The target is a DUF1893 domain-containing protein from Bacillota bacterium.

Target sequence: MTQVNDLELAKTELLTGDYALVIVKDGEVLFASKENSIGPIYQAVRQFGKTLEGASAADKVVGKAAALFCKTVGIKAVFARLISETAVEILTAAGIELEFDKSCPYILNRTRDGMCPIERLALDVDDGMALLEKVGRFLGDIR

Starting nanobody binder, numbered sequentially along the chain: EVQLVESGGGVVQPGGSLRLSCVASRIGYGTGIMAWYRQTPGNQRDWLATIFASGTTYYADSVKGRFTVSRDNAKNTVYLQMNSLRPEDTALYYCRDFQYPYWGQGTLVTVSS

This is the structural model for those sequences.
């Protein structure tokens, strides 16, 4: 019997539990959230920091910001239901294992008439720590 | 069942060239994003190159300028043209469709004098 790996566990939990984000490390779920947008991955990075190194993440939507956060903390594998092309570039260049259902040029906002606010916030930021600070201010988590 | 079949590997001298092919055998090869990886024994697979649906390409630094990824959508085929081959390019080469979590058997490239 082939042993189920962390990415497959994260993907299964995401899909069967209708979560927006599931993070697994060493066969155990470290973090799971049903909240949409960037909040869950931001909170996981703030809460766990470098403990996330080597973890696997399954996420409903992965844009540039989520990809940079994964790279910054050393996530080793990502599954995305929807992923932006910039996120594909970031994750593959970082050596992060990648699987996804669908891709798009960039993540749209809720009304689909423009770019997602977080995607726009990240456009000219390539440093994950700098982006963590910007997202923190956007969410009102830090000043 | 969908299979990705890599071919075109072989033995070549340093400085030589090879062209690898990757054929997907079923409908669903059309998401547009395909990539090439390679693997040496005891190591993880290394990403080499990605081609998007638009035709835009990206390369790992280790192969940039020497390898070119391309595609022929009419044949459901992706290619990896490898030039200026070096002994460190010796590996098993795989193609990857990120929407279908499938690894083929790969195609072996050996660069030796």
């Amino acid at each position: 019997m082939t042993q189920v790996n962390d990415l497959e566990l994260a993907k299964t939990e995401l899909l069967t539990g209708d979560y927006a984000l599931v993070i697994v490390k060493d066969g155990e779920v470290l973090f799971a959230s049903k909240e949409n947008s960037i909040g869950p991955i931001y909170q996981a990075v703030r809460q766990f920091g470098k403990t996330l190194e080597g973890a696997s993440a399954a996420d409903k939507v992965v844009g540039k910001a989520a990809a940079l956060f994964c790279k910054t903390v050393g996530i080793k594998a990502v599954f995305a239901r929807l992923i932006s092309e910039t996120a594909v570039e970031i994750l593959t260049a970082a050596g992060i294992e990648l699987e996804f259902d669908k891709s798009c040029p960039y993540i749209l906002n809720r009304t689909r008439d423009g770019m997602c606010p977080i995607e726009r916030l990240a456009l000219d930021v390539d440093d994950g720590m700098a982006l963590l600070e910007k997202v923190g201010r956007f969410l009102g988590d830090i000043r | 069942e969908v299979q990705l079949v890599e071919s075109g590997g072989g033995v070549v001298q340093p400085g030589g060239s090879l062209r690898l092919s990757c054929v997907a055998s079923r409908i669903g090869y059309g998401t547009g994003i395909m990539a090439w990886y390679r693997q040496t024994p005891g190591n993880q697979r290394d990403w080499l190159a990605t081609i998007f649906a638009s035709g835009t390409t990206y390369y790992a630094d280790s192969v940039k300028g020497r390898f070119t990824v391309s595609r022929d959508n009419a044949k459901n085929t992706v290619y990896l043209q490898m030039n200026s081959l070096r002994p460190e390019d010796t590996a098993l080469y795989y193609c990857r469709d990120f929407q279908y979590p499938y690894w083929g058997q790969g195609t072996l490239v050996t660069v030796s004098s």

All structures, and every gain, loss or tie described here, are computed rather than measured.

## Mutant 1: Q99F

Versus the running best, the starting design, Q99F is predicted to be a much weaker binder. Binder Q99, in CDR3, lies against target F100 and D101 and hydrogen-bonds to the D101 backbone. Phenylalanine's side chain cannot make that bond, which may be why the mutant has no reliable placement.

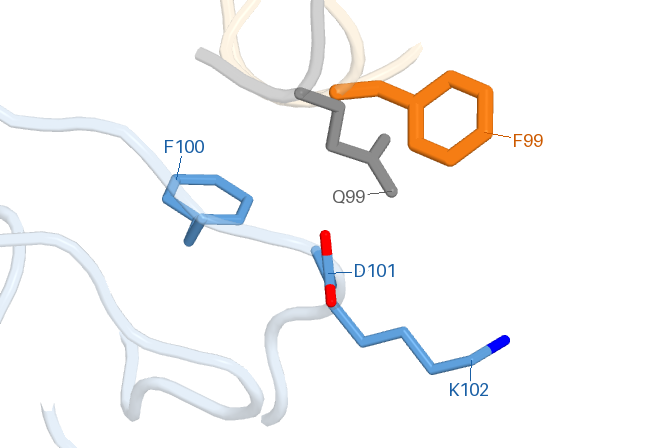
Q99F overlaid on the earlier pose near target F100, D101 and K102, with the old side chain gray, the new orange and target residues blue. Each close-up shows one of several predicted models, with close polar atoms joined by dashes; the description keeps to bonds found in a majority of the models.

## Mutant 2: F98Y

The F98Y mutant's predicted affinity falls sharply. Binder F98, also in CDR3, nestles against target T92, L98 and F100, and pairs with F100 through a backbone hydrogen bond. Tyrosine adds only a hydroxyl, yet the pose becomes uncertain, suggesting that this largely nonpolar patch has little room for a polar tip.

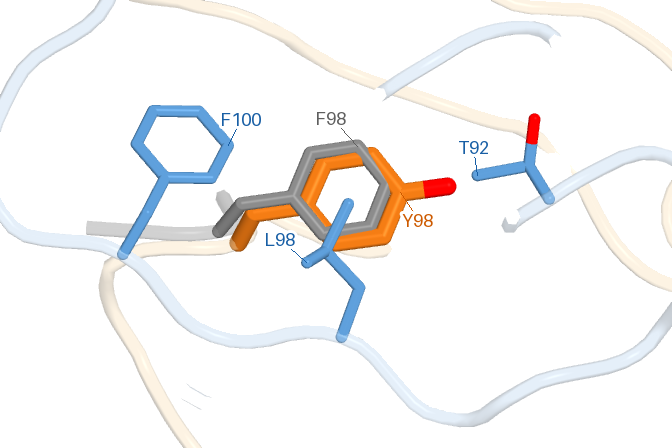
F98Y beside target T92, L98 and F100.

## Mutant 3: Q99P

Relative to the running best, Q99P greatly weakens the modelled association, leaving no dependable pose. Proline cannot replace glutamine's hydrogen bond to target D101. It also constrains the backbone right beside binder F98, and may disturb that residue's pairing with the target strand.

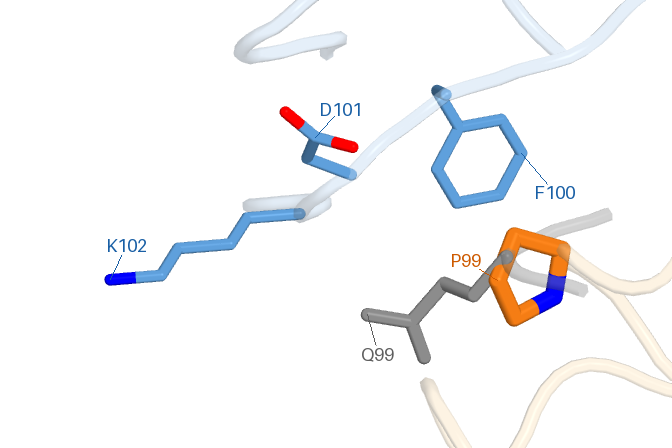
Q99P near target F100, D101 and K102.

## Mutant 4: F52Y

F52Y is predicted to bind about as well as the running best. In CDR2, binder F52 rests on E85 and V88 of a target helix. Tyrosine touches target E85 and E89 instead, hydrogen-bonding to the E85 backbone and to E89. The new bonds may merely offset the lost nonpolar contact with V88, and F52 stays.

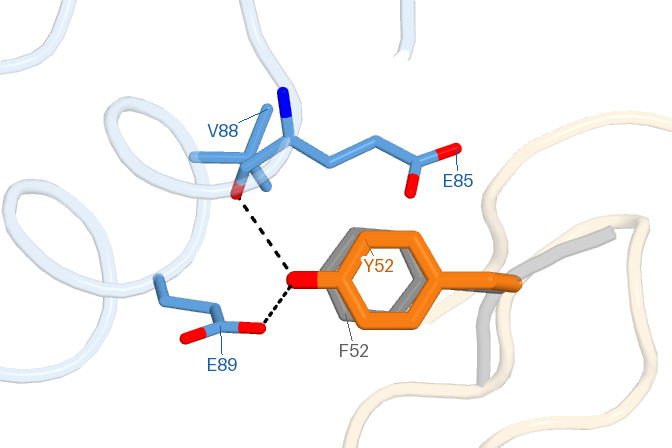
F52Y with target E85, V88 and E89.

## Mutant 5: Q99N

Computed affinity drops steeply with Q99N, and the binder's position becomes unclear. Asparagine keeps glutamine's amide but is one methylene shorter, so it may fail to reach the backbone of target D101. Similar chemistry does not guarantee similar geometry.

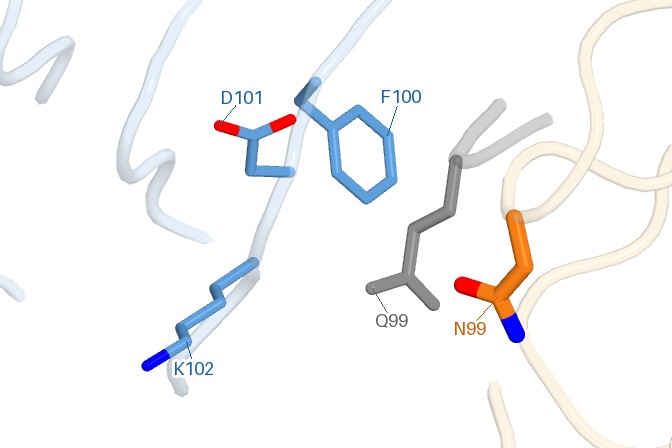
Q99N near target F100, D101 and K102.

## Mutant 6: F98I

F98I is expected to loosen the association severely, and no convincing complex emerges. Isoleucine is hydrophobic, but shorter than phenylalanine and branched near the backbone. It probably cannot span target T92, L98 and F100 as the flat ring does.

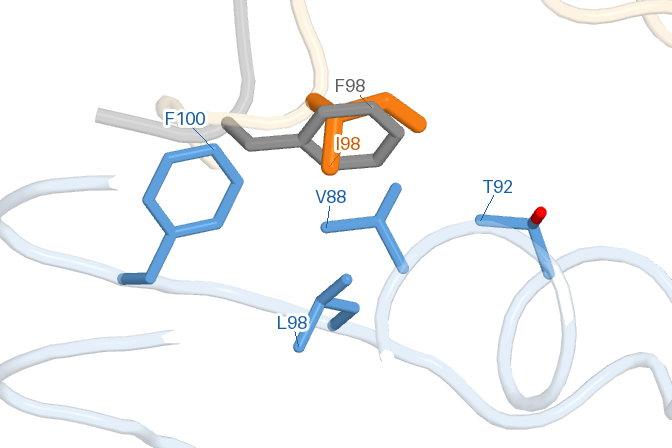
F98I facing target V88, T92, L98 and F100.

## Mutant 7: Y58W

Against the running best, Y58W is probably a far weaker binder. Binder Y58, in CDR2, lies against target E89. Tryptophan's wider double ring may fit poorly beside this acidic helix residue, although without a trustworthy pose the cause remains uncertain.

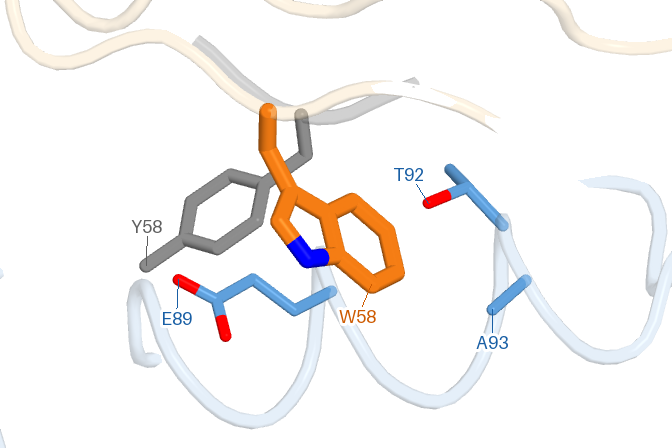
Y58W near target E89, T92 and A93.

## Mutant 8: I33T

The I33T mutant's predicted affinity increases. Binder I33, in CDR1, touches target V88 and F100. Threonine keeps the F100 contact, gives up V88 and hydrogen-bonds to target S103, while binder Q99 loses its contact with target F100. A small, partly polar side chain seems to suit this border between nonpolar and polar surface. I33T joins the running best.

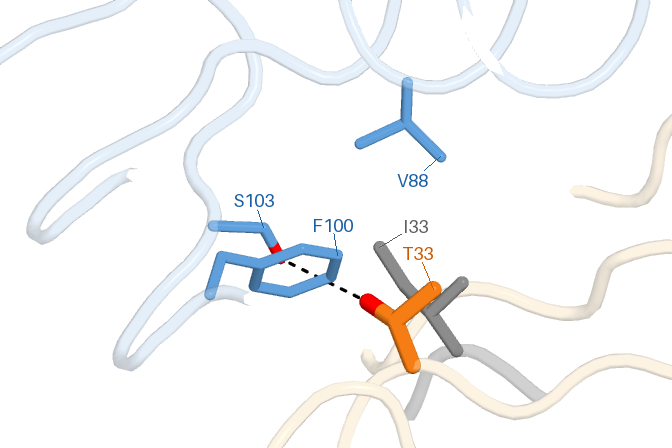
I33T with target V88, F100 and S103.

## Mutant 9: F52Y+R96Y+Q99W

Relative to the running best, F52Y+R96Y+Q99W weakens the computed association drastically, and the pose is unresolved. The changes remove binder R96, a CDR3 residue that hydrogen-bonds to the backbone of target L98, and put a bulky ring where binder Q99 touched target D101. F52Y alone was neutral in the starting design, so suspicion falls on the other two, without separating them.

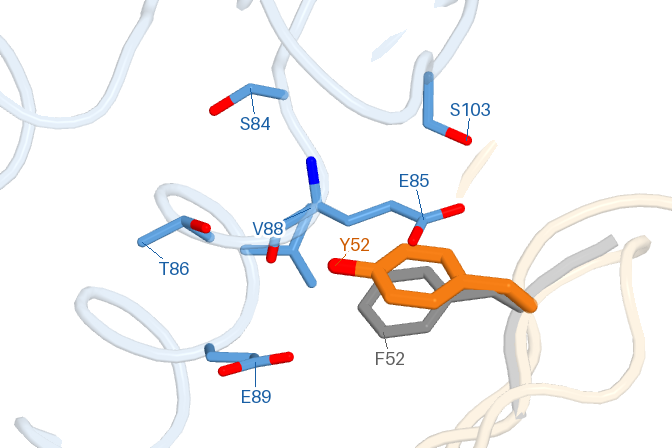
F52Y overlaid on the earlier pose, near target E85, V88 and E89.

## Mutant 10: Y58R

Y58R is predicted to bind more strongly than the running best. Arginine still lies along target E89, as tyrosine did, but adds a salt bridge to it. Nearby, binder T56 gains a hydrogen bond to target E85. A flexible, positive side chain plausibly complements this acidic helix face better than either ring. Y58R is carried forward with I33T.

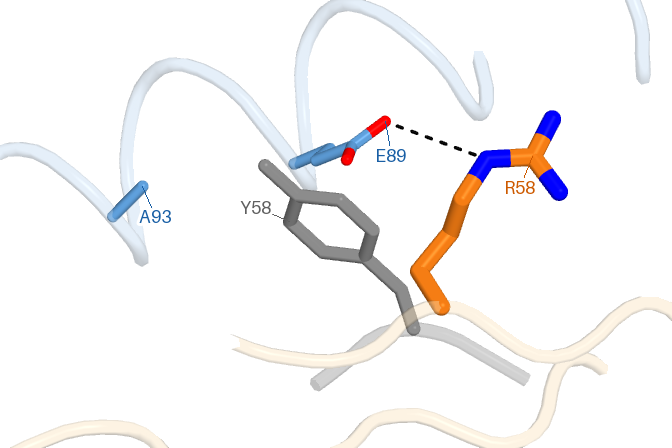
Y58R beside target E89 and A93.

## Mutant 11: F52I+F98W+P101R

Modelled affinity decreases greatly with F52I+F98W+P101R, which finds no settled position. The binder loses its ring against target E85 and V88, enlarges the ring against target T92, L98 and F100, and replaces the CDR3 proline touching target E99. Crowding by tryptophan is plausible, but any of the changes could contribute.

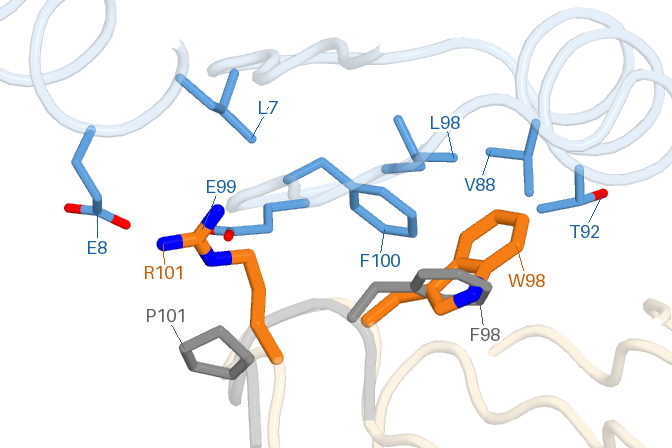
F98W and P101R overlaid on the earlier pose, near target T92, L98, E99 and F100.

## Mutant 12: T56H

T56H leaves the predicted association essentially unaltered. Binder T56, in CDR2, hydrogen-bonds to target E85; histidine does the same and also leans against that residue. The polar bond seems to be preserved while the extra contact adds little, and the running best keeps T56.

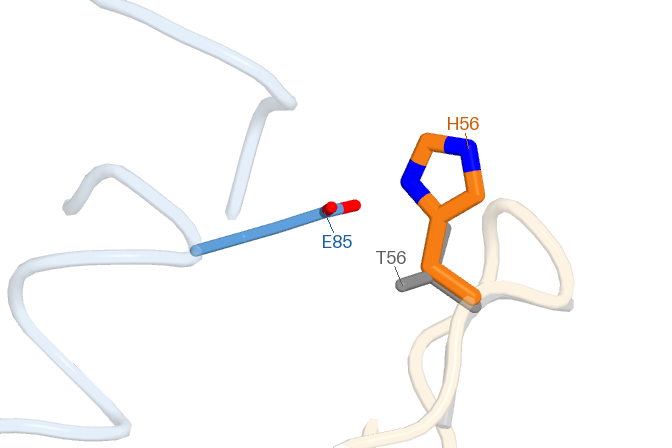
T56H beside target E85.

## Mutant 13: F98V

Versus the running best, F98V is probably much the weaker binder, and its placement is unreliable. Valine is smaller still than isoleucine and would leave much of the patch formed by target T92, L98 and F100 uncovered. Hydrophobicity alone again appears insufficient.

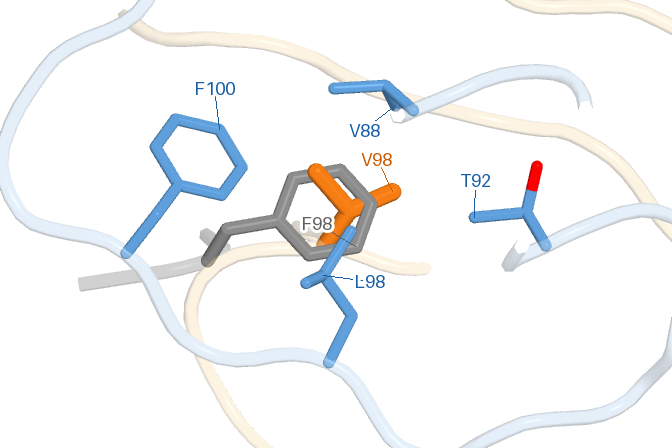
F98V facing target V88, T92, L98 and F100.

## Mutant 14: F52N

The F52N mutant's expected affinity falls a long way, with no well-defined complex. A short, polar asparagine offers little surface to target E85 and V88. Since tyrosine was tolerated here, losing the ring is a likelier cause than gaining a polar group.

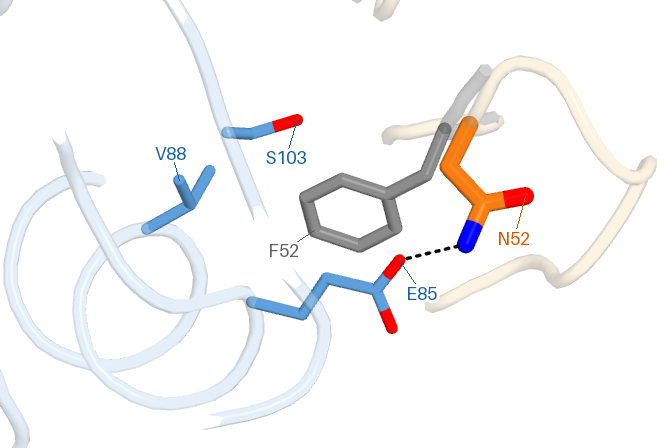
F52N near target E85, V88 and S103.

## Mutant 15: F52Y+R58S+R96F

F52Y+R58S+R96F greatly weakens the modelled association and leaves the pose in doubt. Alongside the previously neutral tyrosine, both interface arginines of the binder disappear. Serine cannot form the salt bridge to target E89, and phenylalanine's side chain cannot hydrogen-bond to the backbone of target L98. Either loss might matter.

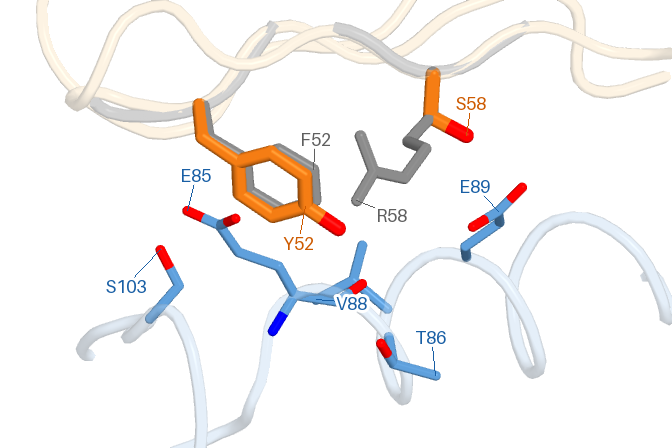
F52Y and R58S overlaid on the earlier pose, near target E85, T86, V88 and E89.

## Mutant 16: G32E+T33F+F98P

G32E+T33F+F98P is predicted to bind far more weakly than the running best, without a credible pose. Binder G32, in CDR1, has no steady target contact, while T33F removes the hydroxyl that bonds to target S103. F98P removes both the ring and the backbone NH available for pairing with target F100. That is a likely cause, though it is not tested alone.

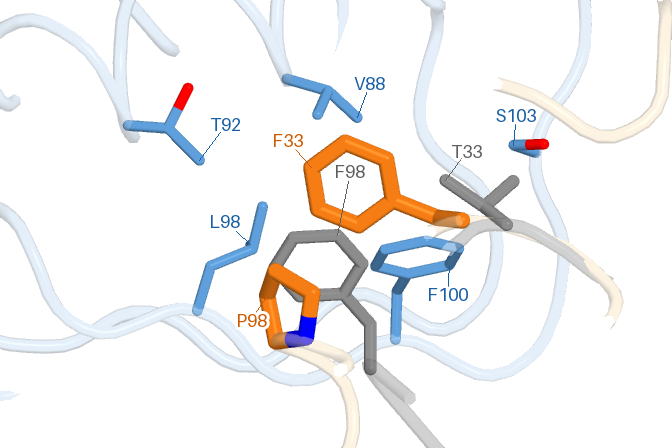
F98P and T33F near target V88, T92, L98, F100 and S103.

## Mutant 17: F52A+R96Y+F98P

Computed affinity plunges with F52A+R96Y+F98P, and no clear binding arrangement remains. The binder gives up its ring on target E85 and V88, its arginine bonded to target L98, and its ring on target T92, L98 and F100. With helix and strand contacts disturbed together, no single change can be blamed.

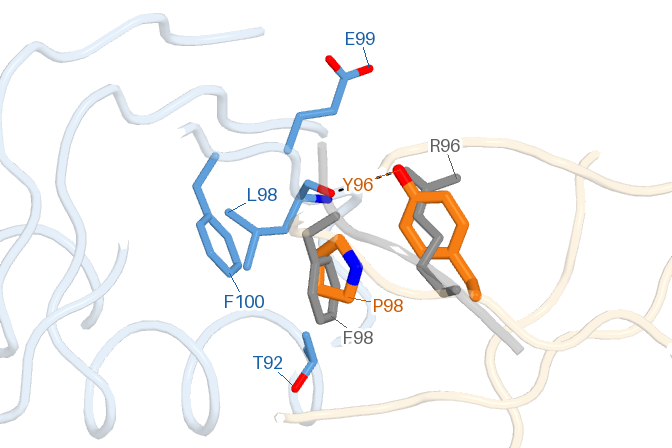
F98P and R96Y near target T92, L98, E99 and F100.

## Mutant 18: T56S+Q99K+P101G

Relative to the running best, T56S+Q99K+P101G strengthens the predicted association. Binder S56 preserves the hydrogen bond to target E85. Binder Q99 had come to only graze target F100 and D101, whereas K99 forms a salt bridge with D101. Binder G101 scarcely reaches target E99, which proline had touched.

Elsewhere, binder W47 gains contact with target E89, and binder R58 now lies against target E85 and hydrogen-bonds to T86. Binder T33 loses its bond to target S103. The new charge pair is an attractive explanation, but glycine may also let CDR3 settle differently, so the credit is shared. All three changes are kept.

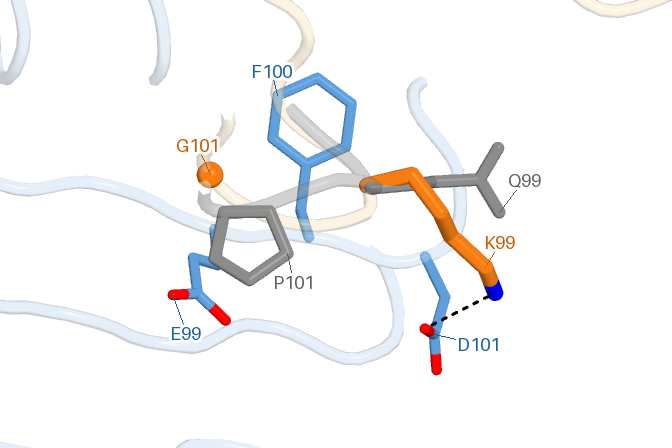
Q99K and P101G with target E99, F100 and D101.

## What the target wants

The overall best design is I33T+T56S+Y58R+Q99K+P101G. It has a confidently modelled interface and is predicted to bind much more strongly than the start.

Final sequence: EVQLVESGGGVVQPGGSLRLSCVASRIGYGTGTMAWYRQTPGNQRDWLATIFASGSTRYADSVKGRFTVSRDNAKNTVYLQMNSLRPEDTALYYCRDFKYGYWGQGTLVTVSS

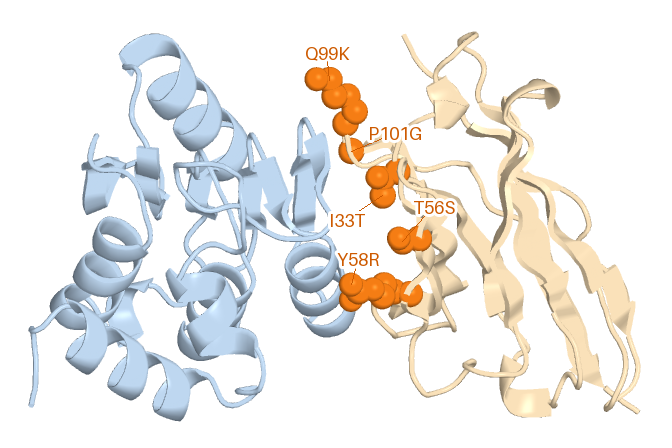
The final complex, with the target pale blue, the binder pale orange and side chains that differ from the start as orange spheres.

The predictions favor phenylalanine at binder position 98, covering target T92, L98 and F100 and pairing with the F100 backbone. They favor keeping binder R96 for its bond to the target L98 backbone, though it is never changed alone. An aromatic ring, phenylalanine or tyrosine, suits binder position 52 against the helix. Binder framework residue W47, never varied, covers target E89, T92 and A93.

Around these contacts, the predictions favor positive charges and hydrogen-bond donors facing the target's acidic residues. Binder R58 pairs with target E89, binder S54 and S56 bond to target E85, and binder K99, introduced together with S56 and G101, pairs with target D101. Threonine is preferred to isoleucine at binder position 33, beside target F100.

The changes to avoid, on these predictions, are any of the tested replacements for binder F98, asparagine at binder 52, tryptophan at binder 58, and phenylalanine, proline or asparagine at binder 99.